# Nanobody swaps against a gluconate 2-dehydrogenase subunit 3 family protein

The target is a gluconate 2-dehydrogenase subunit 3 family protein from an unclassified Pseudorhodobacter.

Target sequence: MEKLHSTLPLIADQATRPNAARDFTAAFFALYEAQAAGLTKAQQETVDRFLIGSAHILEPALPFLDYNLSDRIEARLASGAQADDWPIICQLRSTLEALKELYDLHLPVADLIPDDPDLDQALRDHAKGATGVTAPKGFPDSHWWWAQAKA

Starting nanobody, numbered sequentially: QVQLVESGGGSVQAGGSLRLSCAASGSLSEFNAVGWYRQAPGKQRELVAAISERRPPLYADFVKGRFTISRDNAKNTVYLQMNSLKPEDTAVYYCKATIDDGSNPFYDDDYWGQGTQVTVSS

Structure prediction before any mutation:
Amino acid sequence: MEKLHSTLPLIADQATRPNAARDFTAAFFALYEAQAAGLTKAQQETVDRFLIGSAHILEPALPFLDYNLSDRIEARLASGAQADDWPIICQLRSTLEALKELYDLHLPVADLIPDDPDLDQALRDHAKGATGVTAPKGFPDSHWWWAQAKA
Amino acid sequence: QVQLVESGGGSVQAGGSLRLSCAASGSLSEFNAVGWYRQAPGKQRELVAAISERRPPLYADFVKGRFTISRDNAKNTVYLQMNSLKPEDTAVYYCKATIDDGSNPFYDDDYWGQGTQVTVSS
């Protein structure tokens, strides 16, 4: 609960300010982690209300956010994806998917954050040799990149 | 610290062309992505185009092939070539760069230029 209460104001603030991307991704991933691990009914209602109220604020930023996060993943893959990179890559890729999952009812997420099969193929190609990475509690099987790292 | 300076704005007749420049004080290869945004009076700032070293350029739907973003690493400059300009393209154009600043996967810094005015007359 405390994590959710502290995260929501940060996300709202980050979405409206210049330089918002600095901490936005971390705050949003933390929100998704909390939801995936399990929220009370009251907490879930608070998150749902936030998502509705924030959708139009985030909509113009989502295409660039997608571009930037995807580029950060690709940069780390191009550098050889060291063992310490793989948890980061998985966290970034899950943040992209969480944006789509959480805003699907409120925004045309397929247009704003389109599927990127070349990125996903690159993730599969580099997943060999990754070790010691475990998905956070409650993360869905649709976040398959965590499972690839288990090999 | 990183500084971004836009130039190339000005007044032009509809159908005309302008080339905007975004010069960075550091190396462009240290940035993740560089984007051009615009803000018309009374409107929200909106993405126009973005470019990185690795990904194909991203363009807003309203660009419709009229604008081209490019980068010159030797000059540490990102360009926006704007052709077939329309009065609705009138806005202040801003350059934005982001840097992934280290081992924390979630921290990156955004840097904005001061903006350059583009005015398109009928």

All structures and binding effects are computed predictions, not measurements.

## 1. p.Arg55His and p.Phe106Ser

Together, p.Arg55His and p.Phe106Ser are predicted to be a large loss for binding. In CDR2, Arg55 forms salt bridges with target Glu74 and Asp116, which histidine replaces with a hydrogen bond to Glu74. In CDR3, serine hydrogen-bonds to target Ala26 and Gln91 but gives up the phenylalanine's packing against Thr25, Phe29 and Gln91. Either change could be responsible.

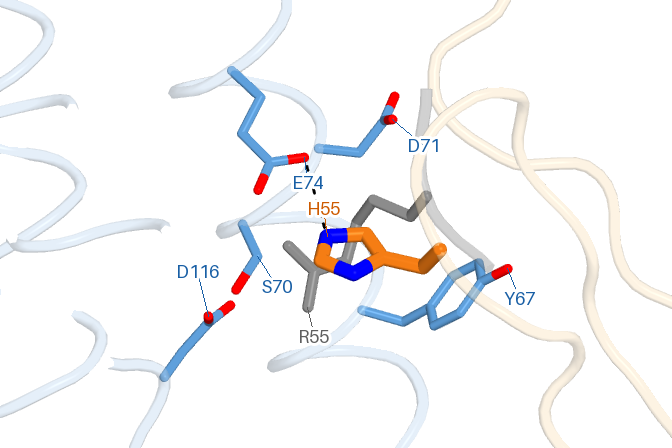
p.Arg55His beside target Tyr67, Glu74 and Asp116, with the old side chain gray, the new orange and the target blue. The close-ups each come from a single predicted structure, whose polar contacts are dashed; the discussion ignores those that don't recur across predictions.

## 2. p.Asp108Thr

The p.Asp108Thr mutant has improved predicted binding and becomes the working design. This CDR3 position trades a hydrogen bond to target Asn68 and a salt bridge with Arg72 for packing against Arg72. Binder Phe106 gains a backbone hydrogen bond to that arginine, so a better-seated loop may outweigh the lost charge pair.

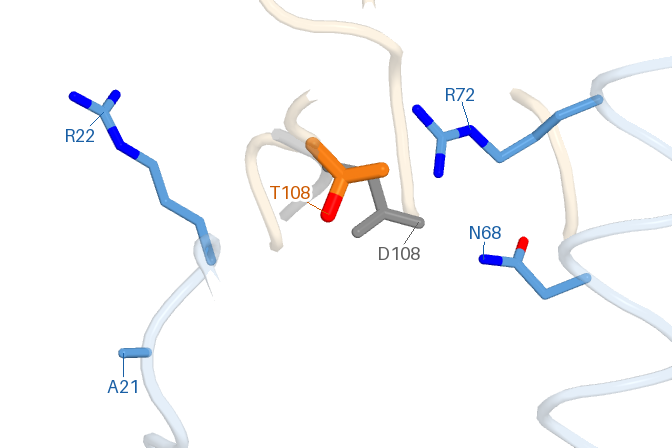
p.Asp108Thr with target Asn68 and Arg72.

## 3. p.Pro57Phe and p.Thr108Tyr

Predicted binding after p.Pro57Phe and p.Thr108Tyr is far worse than that of the working design. Pro57 in CDR2 only grazes target Tyr67, while Thr108 rests against target Arg72. The mutant cannot be placed reliably, perhaps because one or both aromatic rings lack room.

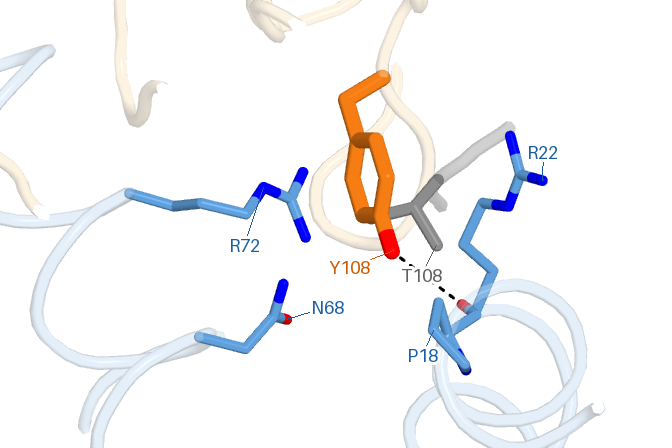
p.Thr108Tyr with target Arg22, Asn68 and Arg72.

## 4. p.Ser52Arg

Following p.Ser52Arg, the complex shows severely impaired predicted binding. Ser52 in CDR2 lies against target Tyr67 and Asp71 and hydrogen-bonds to both. No dependable binding mode emerges with arginine, suggesting that it is too large here despite the nearby acid.

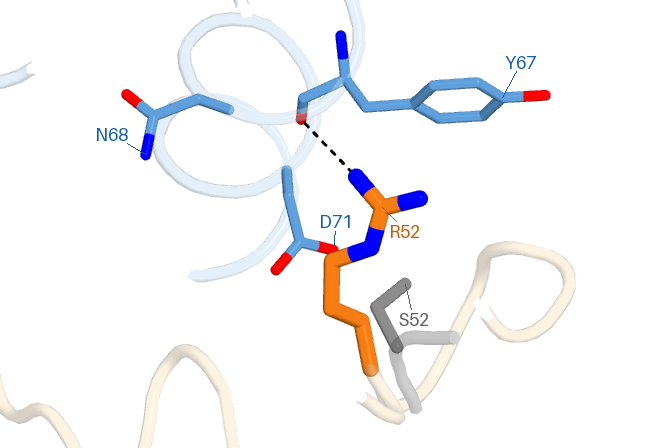
p.Ser52Arg with target Tyr67 and Asp71.

## 5. p.Asn32Asp and p.Leu58Val

The predicted effect of p.Asn32Asp and p.Leu58Val on binding is a large reduction. Asp32 in CDR1 still touches target Arg72 but brings a like charge close to Asp71. In CDR2, the shorter valine keeps target Tyr67 and loses Pro63. Binder Phe106 also loses its backbone bond to Arg72. Repulsion and thinner packing may both contribute.

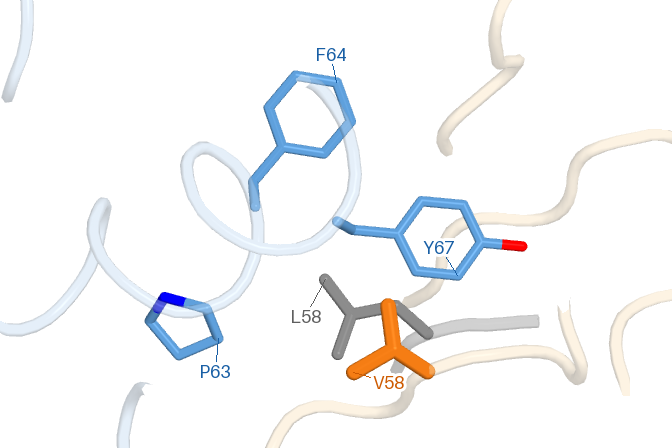
p.Leu58Val with target Pro63, Phe64 and Tyr67.

## 6. p.Arg55Lys and p.Asp101Val

Combining p.Arg55Lys and p.Asp101Val is a predicted loss for binding. Lysine preserves the salt bridges with target Glu74 and Asp116, and CDR3 position 101 has no lasting contact in either form. The cause may be indirect, since binder Ser52 stops packing against target Asp71, Phe106 loses its bond to Arg72 and Tyr107 leaves Ala26.

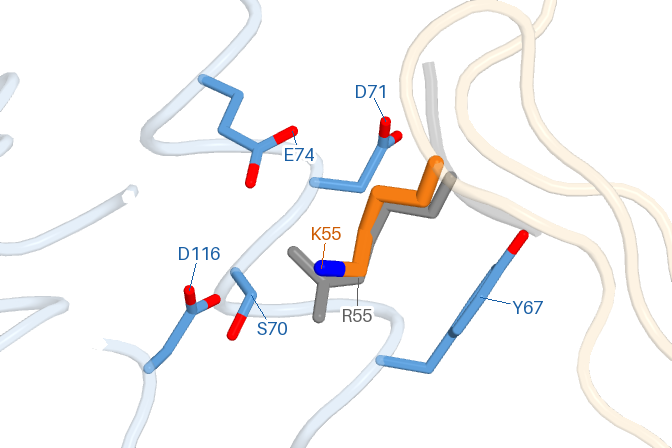
p.Arg55Lys with target Asp71, Glu74 and Asp116.

## 7. p.Asn32Asp and p.Tyr107Gly

The mutant carrying p.Asn32Asp and p.Tyr107Gly is impaired in predicted binding. Asp32 again sits near the negative charge of target Asp71. Glycine removes the CDR3 ring that rests on target Ala26, leaves only glancing contacts with Asp23 and Arg72, and may loosen the loop.

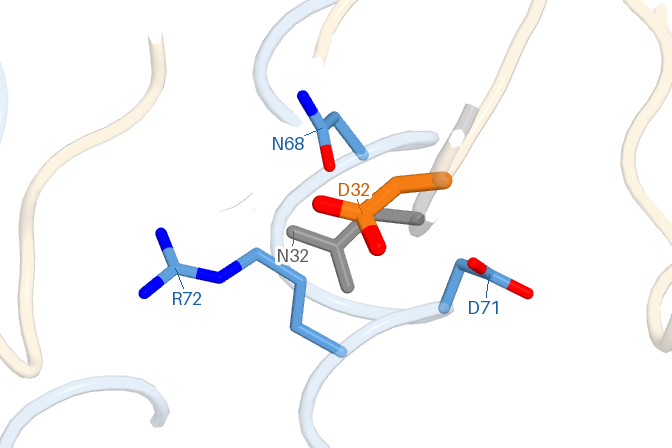
p.Asn32Asp with target Asn68, Asp71 and Arg72.

## 8. p.Arg54Glu

Computed binding after p.Arg54Glu is worse than that of the working design. Both side chains at this CDR2 position lie against target Glu74 and Ala75, so packing does not explain the difference. The reversed charge probably suits the acidic surface around target Asp71 and Glu74 poorly.

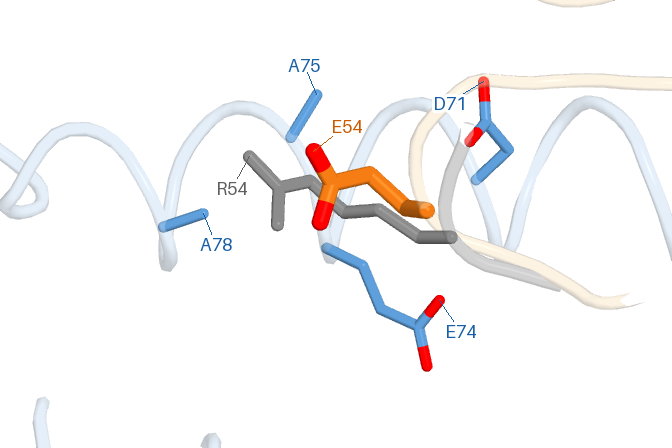
p.Arg54Glu with target Asp71, Glu74 and Ala75.

## 9. p.Ser52Ala and p.Asp100Glu

Following p.Ser52Ala and p.Asp100Glu, the complex shows improved predicted binding, and both swaps enter the working design. Alanine gives up serine's hydrogen bond to target Asp71, but binder residues 53 to 55 gain backbone bonds to it, as though CDR2 settles closer. In CDR3, the longer glutamate keeps the salt bridges with target Arg72 and Arg76 and adds packing against Arg72. Binder Ala33 loses contact with target Tyr67. Neither swap can be credited alone.

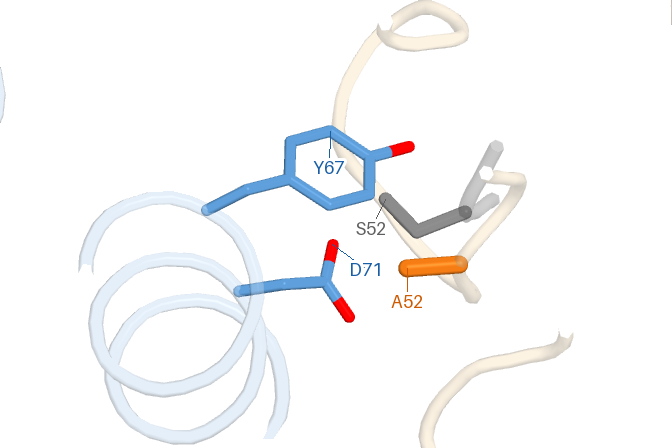
p.Ser52Ala with target Tyr67 and Asp71.

## 10. p.Arg54His

The predicted effect of p.Arg54His on binding is about neutral, and the working design stands. Histidine keeps the backbone bond to target Asp71 and packing against Glu74 and Ala75, but misses Ala78. Binder Glu53 loses its bond to target Asp71, while binder Asp110 gains one to Ala21. A full positive charge seems dispensable here.

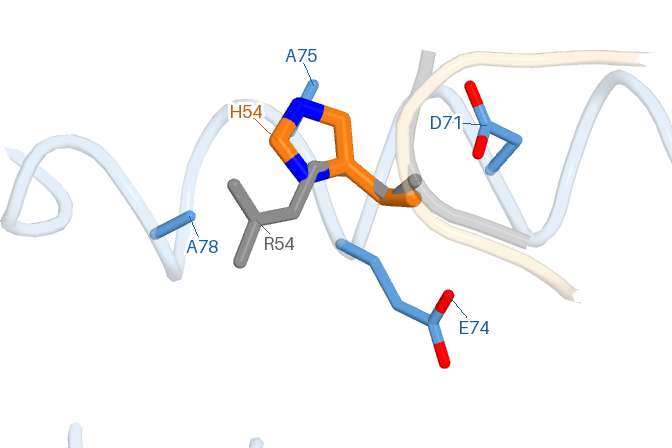
p.Arg54His with target Asp71, Glu74, Ala75 and Ala78.

## 11. p.Arg54His and p.Thr98Val

Pairing p.Arg54His with p.Thr98Val makes little predicted difference to binding, and neither is kept. Histidine again retains target Glu74 and Ala75 without reaching Ala78. In CDR3, Thr98 only brushes target Phe64 and Asn68, whereas the similarly sized, nonpolar valine packs against Phe64, without evident benefit here.

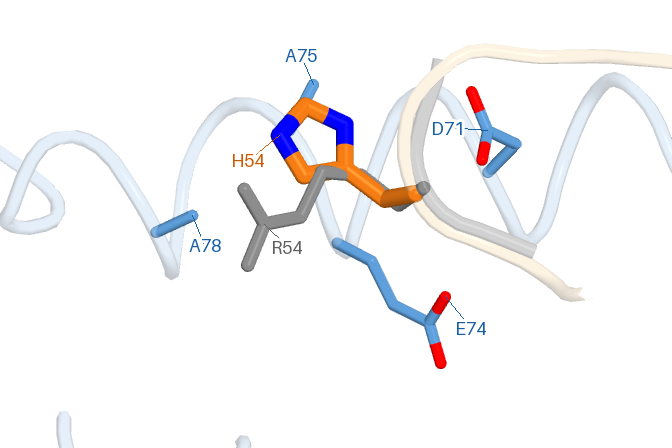
p.Arg54His beside target Glu74, Ala75 and Ala78.

## 12. p.Ile51Phe and p.Tyr107Thr

The mutant with p.Ile51Phe and p.Tyr107Thr is greatly impaired in predicted binding. Ile51 in CDR2 scarcely meets target Tyr67, while Tyr107 rests on target Ala26. No trustworthy complex is obtained, so a CDR2 distorted by phenylalanine and the loss of the tyrosine ring are only possible explanations.

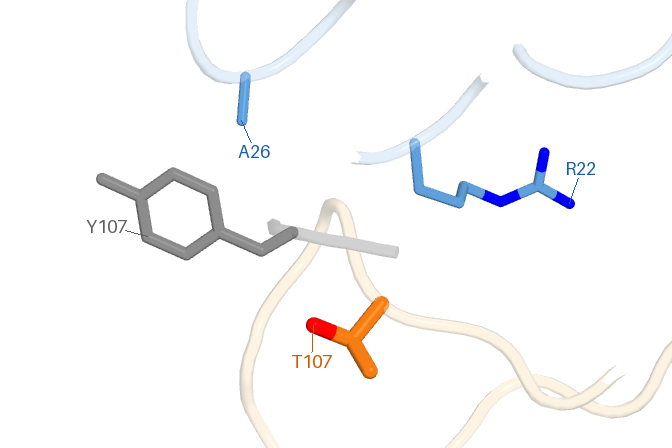
p.Tyr107Thr with target Arg22 and Ala26.

## 13. p.Tyr107Asn

Modelled binding after p.Tyr107Asn falls below that of the working design. Asparagine only skims target Asp23, Ala26 and Arg72. New contacts from binder Tyr37 to target Phe64 and binder Phe106 to target Thr25 do not compensate. This single swap suggests that the ring's packing against Ala26 matters.

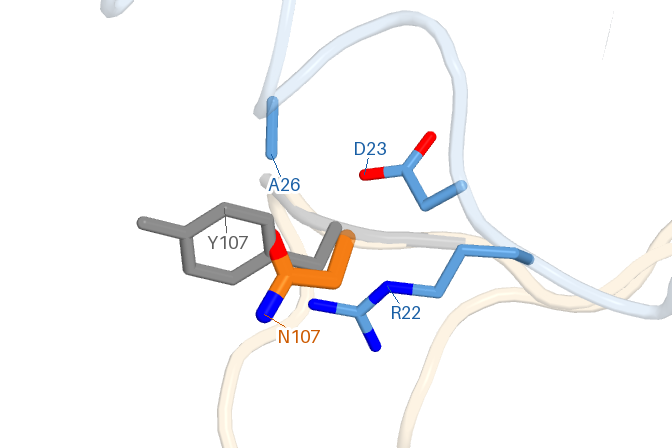
p.Tyr107Asn with target Arg22, Asp23 and Ala26.

## 14. p.Asn32Asp and p.Glu100Thr

Following p.Asn32Asp and p.Glu100Thr, the complex shows severely impaired predicted binding, with no reliable placement. Both original residues touch target Arg72. Threonine cannot reproduce the glutamate's salt bridges with target Arg72 and Arg76, and Asp32 may again be repelled by target Asp71.

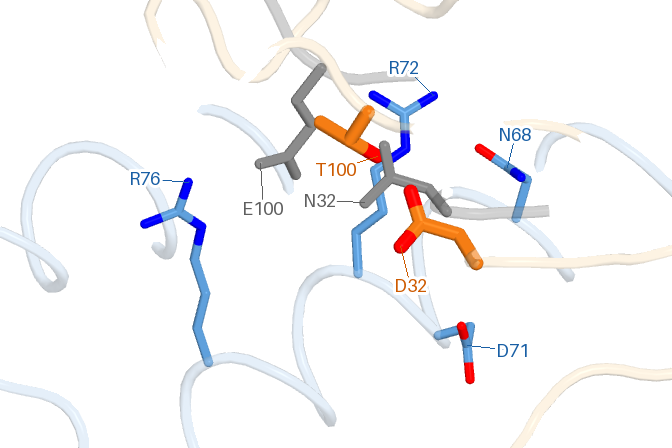
p.Asn32Asp and p.Glu100Thr with target Asp71, Arg72 and Arg76.

## 15. p.Ala52Gln and p.Leu58Ala

The computed effect of p.Ala52Gln and p.Leu58Ala on binding is a large reduction. Ala52 fits against target Tyr67 and Asp71, and Leu58 covers target Pro63 and Tyr67. The mutant's position is uncertain, but glutamine may crowd the first site while alanine underfills the second.

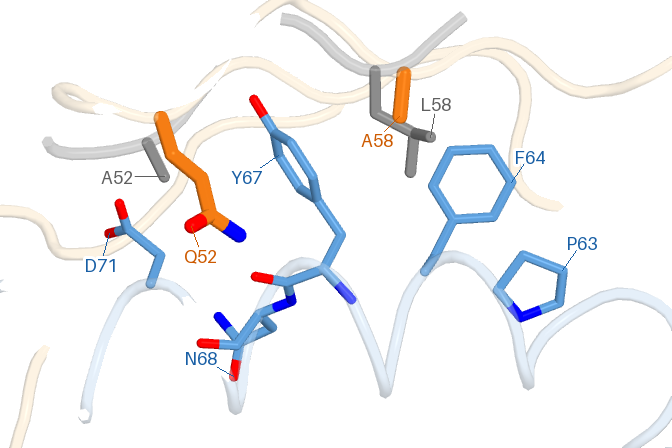
p.Ala52Gln and p.Leu58Ala with target Pro63, Tyr67 and Asp71.

## 16. p.Thr98Val and p.Asp109Tyr

Together, p.Thr98Val and p.Asp109Tyr are a predicted gain for binding, and both are kept. Valine again packs against target Phe64. In CDR3, tyrosine exchanges a salt bridge with target Arg22 for packing against Ala21 and Arg22, and binder Asp110 gains a backbone bond to Ala21. Valine's neutral showing in mutant 11 points toward tyrosine, although that swap is never tested alone.

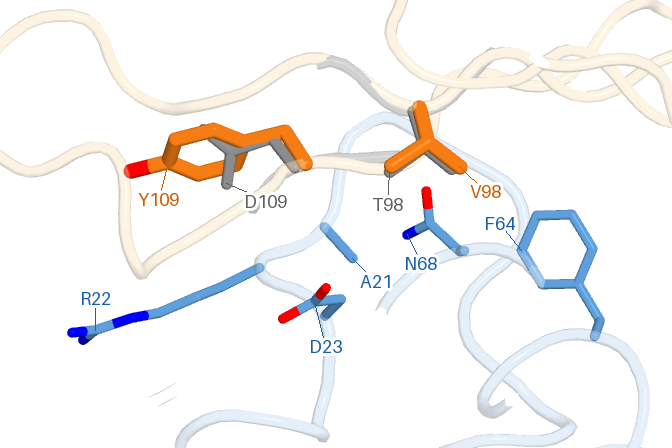
p.Asp109Tyr and p.Thr98Val with target Ala21, Arg22 and Phe64.

## What the predictions favor

The best design carries p.Ser52Ala, p.Thr98Val, p.Asp100Glu, p.Asp108Thr and p.Asp109Tyr. It has a confidently modelled interface and far better predicted binding than the start.

Final sequence: QVQLVESGGGSVQAGGSLRLSCAASGSLSEFNAVGWYRQAPGKQRELVAAIAERRPPLYADFVKGRFTISRDNAKNTVYLQMNSLKPEDTAVYYCKAVIEDGSNPFYTYDYWGQGTQVTVSS

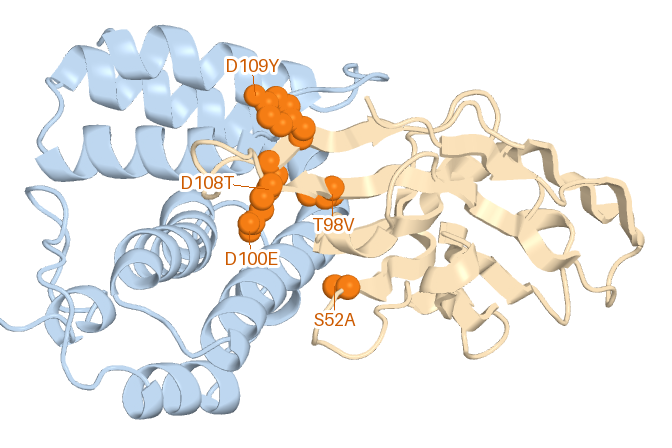
The final complex, with the target pale blue, the binder pale orange and changed side chains as orange spheres.

Along the target helix bearing Phe64, Tyr67, Asp71 and Glu74, the predictions favor nonpolar cover from binder Ala33, Leu47, Ala50, Leu58 and Val98. They also favor a small residue at binder position 52, and Arg55 paired with target Glu74 and Asp116. Binder position 54 accepts arginine or histidine.

In CDR3, they favor an acid at 100 facing target Arg72 and Arg76, and aromatic rings at 106 and 107 near target Ala26. Uncharged Thr108 and Tyr109, which end up beside target residues 21 to 23, are preferred even at the cost of salt bridges.

Single swaps argue against bulk at binder position 52, an acid at 54 and a small polar residue at 107. Evidence from paired swaps, which is less certain, disfavors an acid at 32, shorter side chains at 58 and 106, and aromatic rings at 51, 57 and 108.